# Fitting a minibinder to the helix and strands of a SIMPL domain protein

The starting design was a 92-residue minibinder that rested mainly through its fourth and fifth helices on the target, a SIMPL domain-containing protein from Mycobacteriales.

Target sequence: MSDVEINVRGAHSVTLPPELGTVHVTLALEGPAPEPVFLAVTTALTEVKASLEARHQTGQGPVTRYSVDQVRMGSHRPWHKDGKKLPLVHTASVSVEATFADFDVLSVWVASAVGVEGLSISHLEWDLTETRRLEVERATRRHAVQDARRRAQDYADALDLGTVVVRSISDTGLNRPAPTPRAAMLAQAAPQGGGDEFSLRPQDVDVDAEVEATFVVAEK

Starting design: SDKEFIKKLLKMSDDELLDLLKEYAKKYKENGEDYYKEFYGDDDGNAVAASIIHIYAEEVDDAKDEKEQKKYVKRFRKYLKLVLKYLEKLNN

This is the structural model for those sequences.
Amino acid sequence: MSDVEINVRGAHSVTLPPELGTVHVTLALEGPAPEPVFLAVTTALTEVKASLEARHQTGQGPVTRYSVDQVRMGSHRPWHKDGKKLPLVHTASVSVEATFADFDVLSVWVASAVGVEGLSISHLEWDLTETRRLEVERATRRHAVQDARRRAQDYADALDLGTVVVRSISDTGLNRPAPTPRAAMLAQAAPQGGGDEFSLRPQDVDVDAEVEATFVVAEK
Amino acid sequence: SDKEFIKKLLKMSDDELLDLLKEYAKKYKENGEDYYKEFYGDDDGNAVAASIIHIYAEEVDDAKDEKEQKKYVKRFRKYLKLVLKYLEKLNN
């Protein structure tokens, strides 16, 4: 074995069309009395739930999964510049999450949903199925290792050395910096109801793998 | 659950409900959000009922006299009945 060590980083990236789209929805209303506000929110929620349930097929339907949080009630006192004690304003809100496997159905559903008073869409998430993600991740990791070996061999060839032999491999995912929160960035500019500024265009999913590897050269 | 909690509240007299709302308001002023979380627990099992108690405790605390307090207790009872009807429609 030569004393020469070749340290390389192998990487592979795959970009795929999404298979799932998850819509995050908030239904929120307010008013001068809590009872009408609660009724309005729960009535709208019942309609939203019914529309999702009609399309729900576990693992195979246009809606593969949905969830509804508990309705939350609240109140606040509006500020008055003269210090007057204004009546309380009462609120009701609920969050709904729905995952669609059919993006035409998703688009139609969203178009109807934004017509519901108090309904807003906070964001959409695009993803692969769990099975597909695992398959792509496994293949991408193999390609990353192959890339590392190829790079190391290229260096050895350029120096008229022999065939490289792997000494160590490290999964560099352990050393990655924390990603910037995407949800916080998206929330700052959205208009009420998710109108013209909110894109329903499916976003491709990136799957990346990266390894660090050390190779040594076999002596003839 | 919210259903069982609301049923218990609806069995109480208006005087008992008023005392409950006053005590909630007092403890919430002393302990803030920590008391709200302690009141309904770590899960969301009583979250709707707790929110309703919080709303009407604030109204009772802000009320100018006992007549207004009793008005809010009656509204609180009506609201509890409304919410119970809704929760029973959800069928668990």
């Amino acid at each position: 074995m030569s004393d020469v060590e070749i340290n390389v980083r192998g990487a592979h990236s795959v970009t795929l069309p999404p298979e799932l789209g998850t819509v995050h929805v908030t239904l929120a209303l307010e008013g001068p009395a809590p009872e009408p506000v609660f009724l309005a929110v729960t009535t709208a929620l019942t309609e939203v739930k019914a529309s999702l349930e009609a399309r729900h097929q576990t693992g195979q339907g246009p809606v593969t999964r949905y969830s509804v949080d508990q309705v939350r009630m609240g109140s606040h006192r509006p500020w008055h510049k003269d210090g007057k004690k204004l009546p309380l304003v009462h609120t009701a809100s609920v969050s709904v999450e729905a995952t669609f496997a059919d993006f035409d159905v998703l688009s139609v559903w969203v178009a109807s949903a934004v017509g519901v008073e108090g309904l807003s869409i906070s964001h959409l998430e695009w993803d692969l199925t769990e099975t597909r993600r695992l398959e792509v991740e496994r293949a991408t990791r193999r390609h990353a290792v192959q890339d590392a070996r190829r790079r190391a061999q290229d260096y050895a060839d350029a120096l008229d050395l022999g065939t490289v032999v792997v000494r160590s491999i490290s999964d560099t995912g352990l050393n990655r910096p924390a990603p910037t929160p995407r949800a916080a960035m998206l929330a700052q500019a959205a208009p009420q109801g998710g109108g013209d500024e909110f894109s329903l265009r499916p976003q491709d999913v990136d799957v990346d793998a990266e390894v660090e590897a050390t190779f040594v050269v076999a002596e003839k | 659950s919210d259903k069982e909690f609301i049923k218990k509240l609806l069995k109480m007299s208006d005087d008992e409900l008023l005392d409950l709302l006053k005590e909630y308001a007092k403890k919430y002023k002393e302990n803030g959000e920590d008391y709200y979380k302690e009141f309904y627990g770590d899960d969301d099992g009583n979250a709707v009922a707790a929110s309703i108690i919080h709303i009407y405790a604030e109204e009772v605390d802000d009320a100018k006299d006992e007549k207004e307090q009793k008005k809010y207790v009656k509204r609180f009872r009506k609201y509890l009945k409304l919410v119970l009807k809704y929760l029973e429609k959800l069928n668990n």

Binder helix 4 ran along the target's stretch from Gln70 to Arg77, much of it a strand. Helix 5 laid Tyr79, Leu82, Val83 and Tyr86 around Phe38 on a target helix. All structures and effects described here came from computational modelling and scoring of the interface, not from experiments. In each round, a script made one or two substitutions in the current lead, the best design up to that point.

## The target's helix and neighboring strands

Round 1 tried L82F, at a binder leucine that lay against target Glu35 and Phe38. The variant scored far below the starting design and was dropped. It could not be placed reliably on the target, perhaps because a rigid ring did not fit where leucine had.

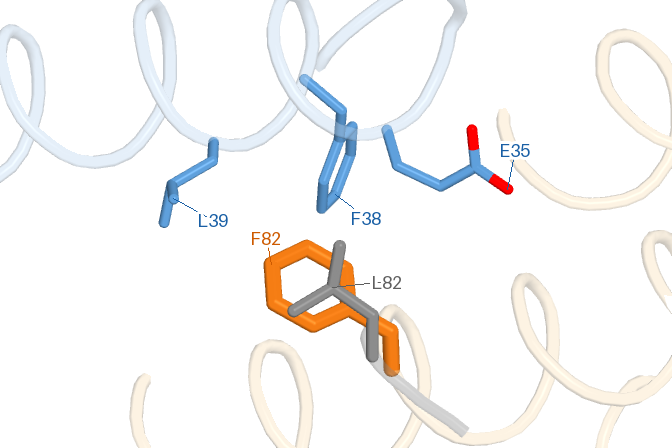
L82F near target Glu35, Phe38 and Leu39, with the old side chain gray, the new one orange and target residues blue. Dashes in these pictures mark polar contacts in a single prediction; the text counts only contacts that most of the models share.

Round 2 combined E59Y/L90K. Binder Glu59 had rested on target Leu88, while Leu90 grazed target Lys49. The predicted effect was negative, and the starting design stayed. No dependable arrangement emerged, so the contacts offered no explanation.

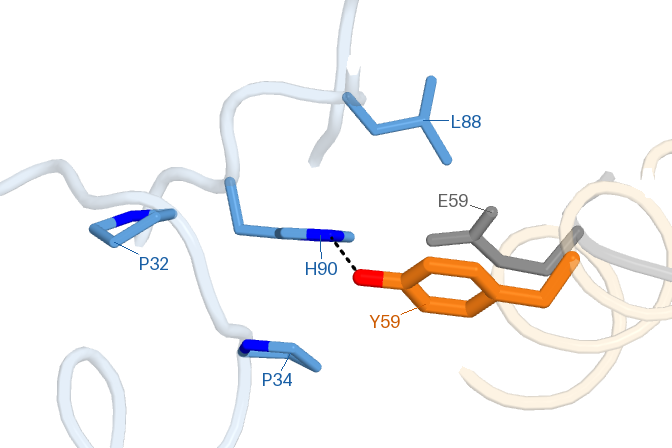
E59Y beside target Pro34, Leu88 and His90.

In round 3, Y79F removed the hydroxyl from a binder ring that touched target Pro34, Glu35, Phe38 and Met73. This was predicted to stabilize the complex, and the variant became the current lead. Phe79 kept the same neighbors, suggesting that this largely nonpolar patch suited the ring, while the hydroxyl had been costly to shield from water.

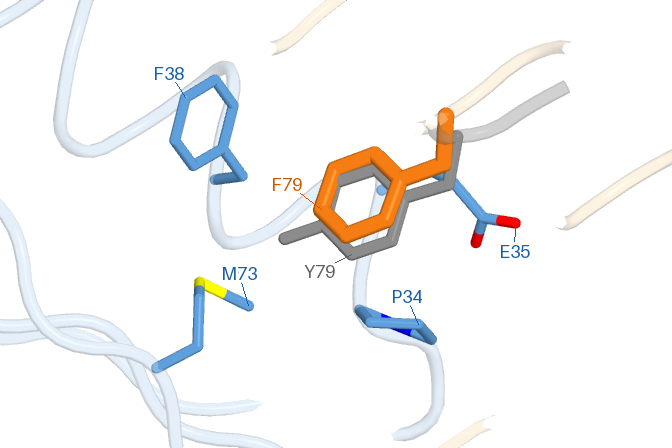
Y79F among target Pro34, Glu35, Phe38 and Met73.

Round 4 used Y86W to enlarge a binder ring lying on target Phe38, Thr42 and Val71. It scored about level with the current lead and was not kept. Tryptophan preserved those contacts and also reached target Leu45, but the extra reach brought no evident benefit.

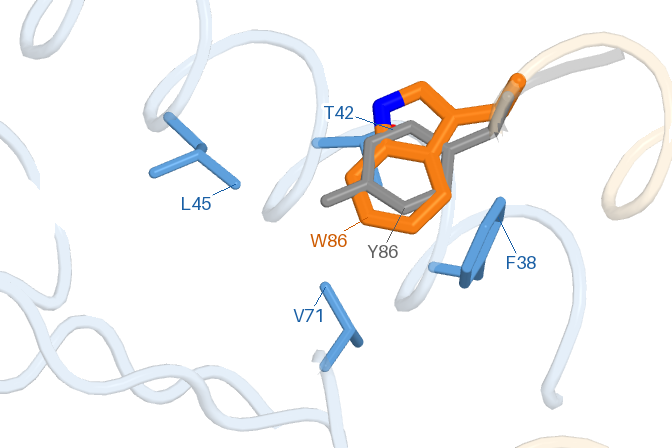
Y86W with target Phe38, Thr42, Leu45 and Val71.

Round 5 changed both contact helices with I55H/L82W. In the current lead, Ile55 sat against target Met73, and Leu82 against target Phe38 and Leu39. The predicted effect was strongly negative, and the pair was discarded. The binder's position became uncertain, as it had with L82F. Crowding at position 82 would fit both results, although the histidine could also have contributed.

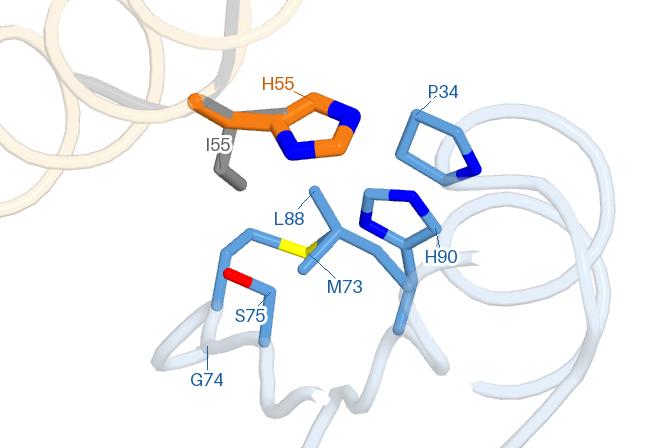
I55H, laid onto the earlier design's pose, near target Met73, Gly74, Ser75 and His90.

## The charged rim

Binder Arg75 formed a salt bridge with target Glu35, and round 6 exchanged it for another positive residue through R75K. The predicted effect was roughly neutral, so arginine stayed. Lysine only brushed the glutamate, which suggested that this bridge contributed little.

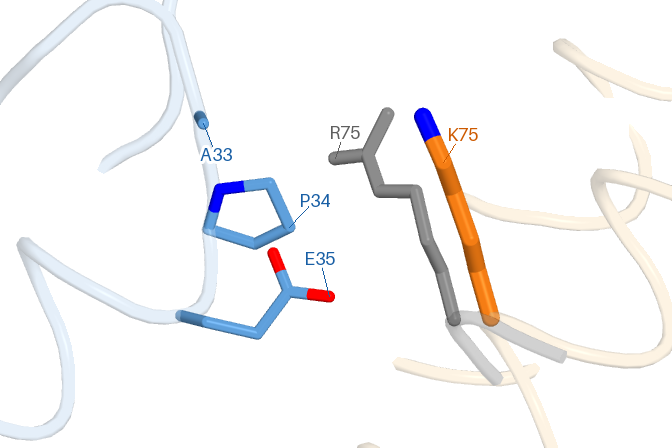
R75K next to target Ala33, Pro34 and Glu35.

Round 7 tested E58W, at a binder glutamate that paired with target Arg77 and leaned on target Leu88. The variant scored below the current lead and was set aside. Tryptophan found no lasting partner, so a useful charge pair had apparently been given up for nothing.

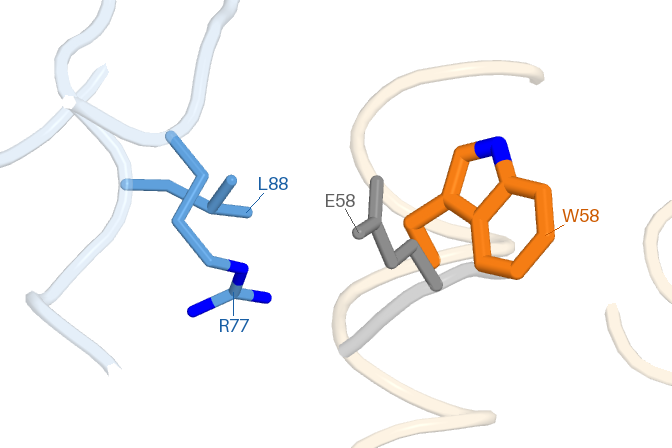
E58W with target Arg77 and Leu88.

Round 8, D62Y/R75I, replaced two charged binder residues: Asp62, which bridged to target Arg77 and Lys85, and Arg75, the partner of target Glu35. The pair was predicted to destabilize the complex and was not retained. Tyr62 lay against the same residues without complementing their charge, and Ile75 hardly reached the glutamate. Given round 6, losing Asp62 seemed the likelier cause, though it was not tested alone.

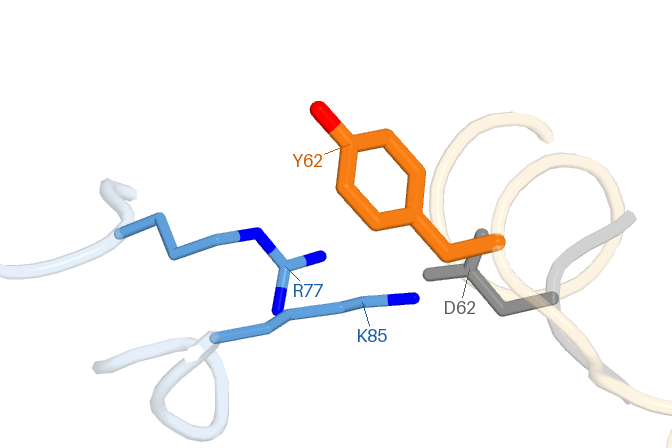
D62Y beside target Arg77 and Lys85.

## Around target Phe38 and Met73

Round 9 made F79T, at the binder ring seated among target Pro34, Glu35, Phe38 and Met73. It scored below the current lead, which kept its phenylalanine. Threonine lost target Phe38 and only skimmed the others. Binder Ile55 picked up target Pro34 and Ser75, and binder Glu59 reached target His90, but these gains apparently could not replace the ring.

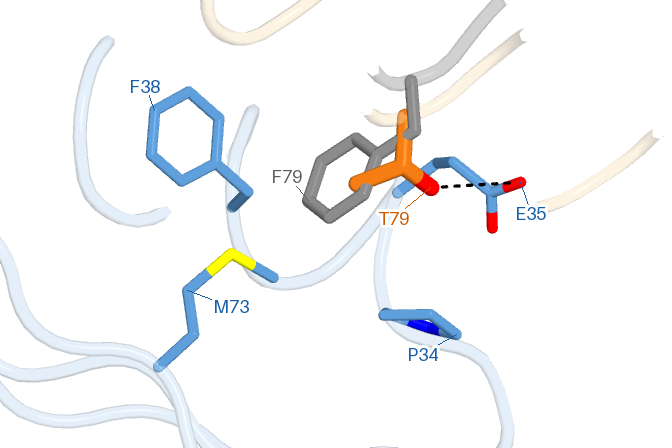
F79T among target Pro34, Glu35, Phe38 and Met73.

In round 10, I55W/R75Y placed aromatic rings where the binder had touched target Met73 and bridged to target Glu35. The predicted effect was strongly negative, and neither was kept. The modelling settled on no trustworthy placement. Since the bridge had seemed dispensable, tryptophan's bulk against the strand was a plausible but unproven cause.

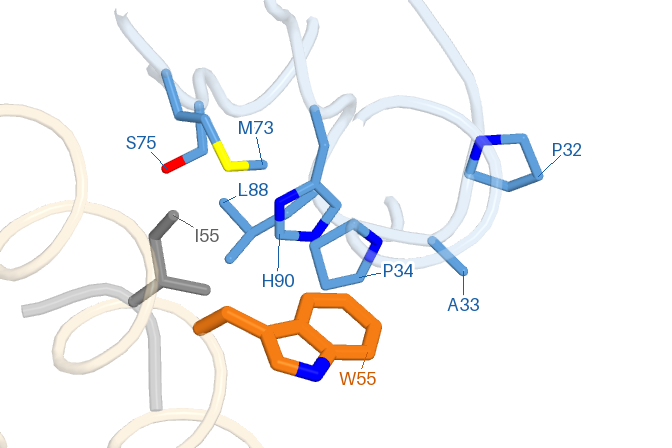
I55W near target Pro34, Met73, Ser75 and His90.

Round 11 introduced V48N/I55V along binder helix 4, where Val48 met target Gln70 and Ile55 met target Met73. The variant scored above the current lead and replaced it. Asn48 made only glancing contact with target Gln70 and Val71, whereas Val55 nestled against target Met73, Gly74, Ser75 and His90. Binder Ala47 gained target Arg72 and binder Glu59 gained target His90, while Phe79 lost target Pro34. The smaller valine may have let the helix settle closer, but the credit belonged to the pair.

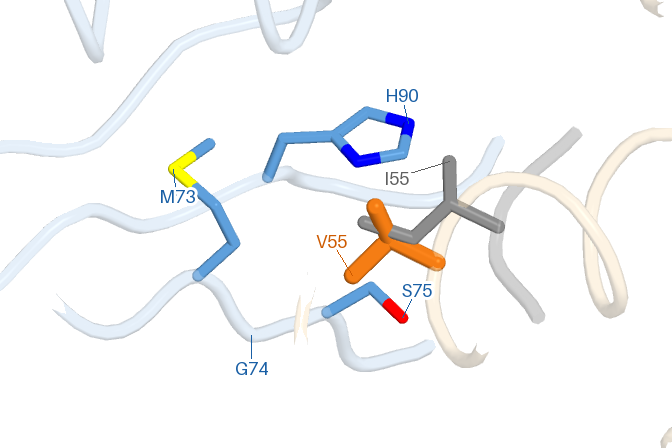
I55V with target Met73, Gly74, Ser75 and His90.

Round 12 repeated Y86W in this new background, where the binder tyrosine touched target Phe38 and Thr42. Predicted stability was again essentially unchanged, and tyrosine stayed. The larger ring added target Leu45, while a salt bridge between binder Asp44 and target Arg72 disappeared.

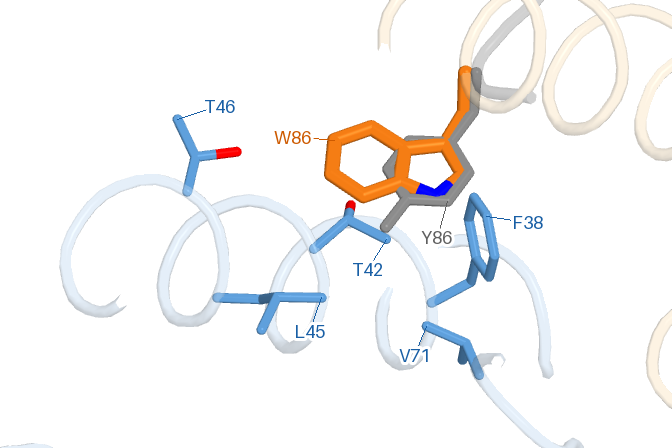
Y86W beside target Phe38, Thr42 and Leu45.

Round 13 brought I52W/V55H. Binder Ile52 had just grazed target Met73, and Val55 had covered target Met73 through Ser75 as well as His90. The variant scored far below the current lead and was dropped. The binder shifted, placing Trp52 on target Met73, His55 on target Pro34 and His90, and Leu90 on target Gln70. Binder Asp44 and Ala47 lost target Arg72, and Ser51 lost target Met73, as though the larger side chains had levered helix 4 out of place.

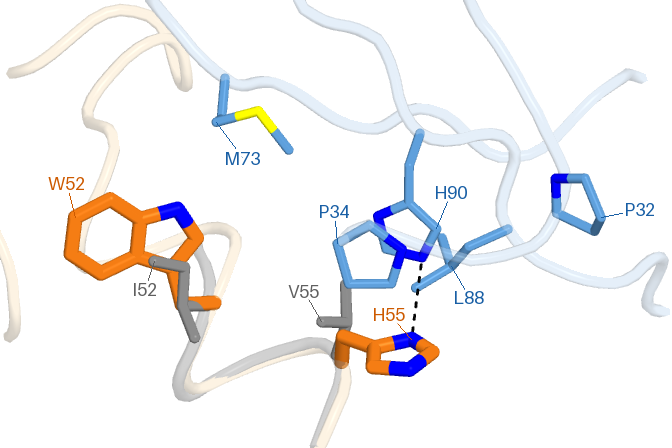
I52W/V55H near target Pro34, Met73 and His90, with the old binder laid onto the new pose.

## The strand backbone and its surroundings

Round 14 applied N48T to the binder asparagine that lightly touched target Gln70 and Val71. The predicted effect was positive, making this the current lead. Thr48 formed a hydrogen bond to the backbone of target Val71, and the backbones of binder Gly45 and Ala47 bonded to target Gln70. This network apparently outweighed the loss of binder Asp44's salt bridge and of binder Tyr56's contacts with target Pro34 and Glu35. Threonine probably held its hydroxyl at a suitable distance from the target backbone.

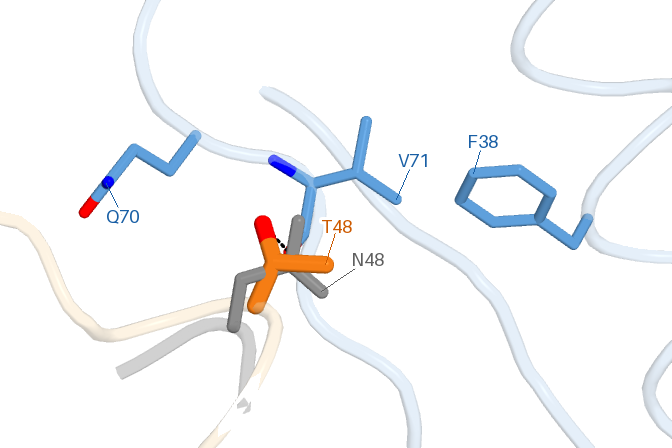
N48T with target Phe38, Gln70 and Val71.

Round 15 paired S51F/F79T. Binder Ser51 lay against target Arg72 and Met73, hydrogen bonding to the latter's backbone, while Phe79 occupied the patch around target Phe38. The pair was predicted to destabilize the complex greatly and was rejected. No clear binding mode emerged. F79T alone had cost less in an earlier lead, hinting that a ring at position 51 added to the damage.

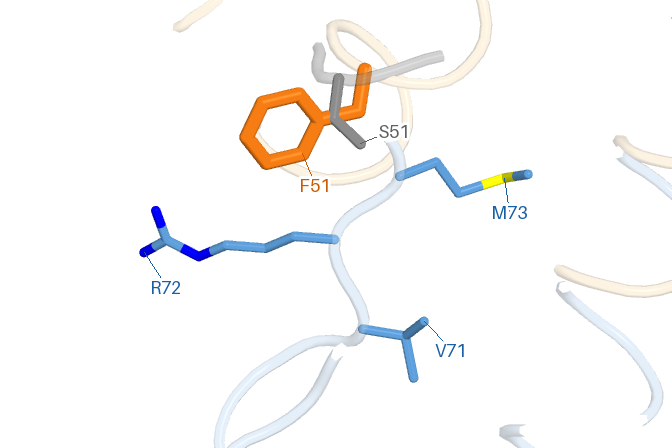
S51F beside target Val71, Arg72 and Met73.

In round 16, F79S replaced the binder ring contacting target Pro34, Glu35, Phe38 and Met73. It scored below the current lead and was not adopted. Serine hydrogen bonded to target Glu35 but gave up the ring's packing, and binder Ala47 lost contacts along the strand. As with threonine, a small polar group seemed a poor match for this patch.

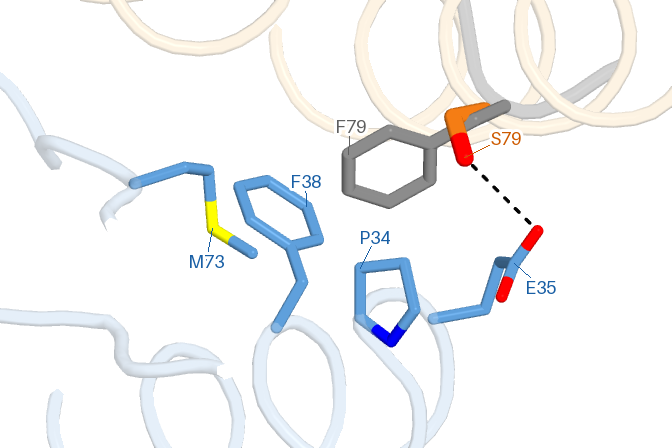
F79S among target Pro34, Glu35, Phe38 and Met73.

Round 17 tried K26E/G45D. Binder Lys26 had no regular target partner, and Gly45, in a loop, bonded through its backbone to target Gln70. The variant scored about even with the current lead, which remained in place. Glu26 stayed out of contact, and positions 45 and 47 lost their bonds to the glutamine. Binder Asp44 may have compensated by bonding to it and bridging to target Arg72.

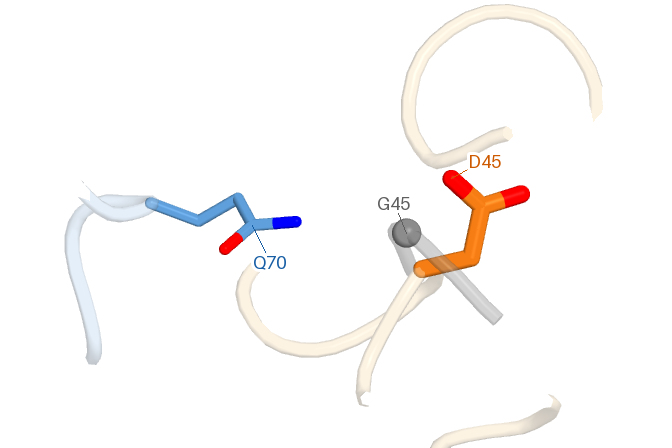
G45D next to target Gln70.

Round 18 combined S51F/V55G, at binder residues that together covered target Arg72 through Ser75. The predicted effect was strongly negative, and the variant was discarded. Phe51 touched target Met73 and Gly74 without serine's hydrogen bond, Gly55 made only faint contacts, and binder Gly45 and Ala47 let go of target Gln70. Adding bulk at one position and removing it a turn later may have tilted the helix.

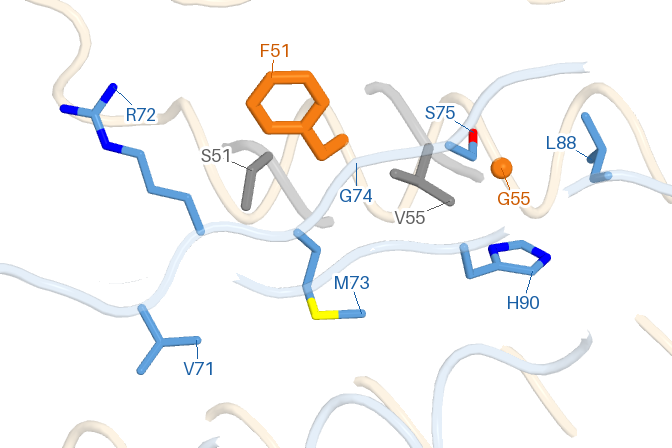
S51F/V55G along target Val71 to Ser75, with Leu88 and His90.

## The whole interface

The best design was the one from round 14, which scored far above the start. It carried Y79F, I55V and V48T, the last reached by way of asparagine, and its interface was predicted with confidence.

Final design: SDKEFIKKLLKMSDDELLDLLKEYAKKYKENGEDYYKEFYGDDDGNATAASIIHVYAEEVDDAKDEKEQKKYVKRFRKFLKLVLKYLEKLNN

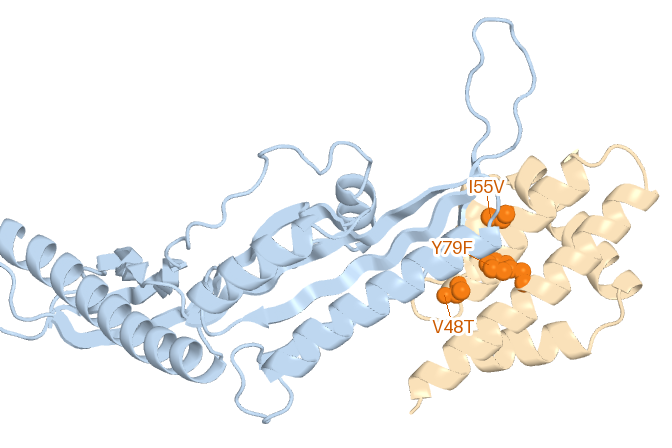
The final complex, with the target pale blue, the binder pale orange and side chains that differ from the start as orange spheres.

Against the target's helix, the predictions favored a nonpolar aromatic ring at binder position 79, where phenylalanine beat tyrosine, threonine and serine. Binder Leu82, Val83 and Tyr86 completed the cover over target Phe38. Both variants with a ring at 82 fared badly, and tryptophan at 86 offered no gain.

Along the target's strand, they favored compact binder side chains: threonine at 48 and serine at 51 to hydrogen bond with the target backbone, and valine at 55 for close packing. Every variant with a ring at 51, 52 or 55, or glycine at 55, scored far lower, although each carried two substitutions.

At the rim, they favored keeping binder Glu58 and Asp62 near target Arg77 and Lys85 and, less certainly, Glu59 beside target Leu88 and His90. The main things to avoid, by these predictions, were trading those acids for aromatic rings, shrinking Phe79 and crowding the face of helix 4 that met the strand.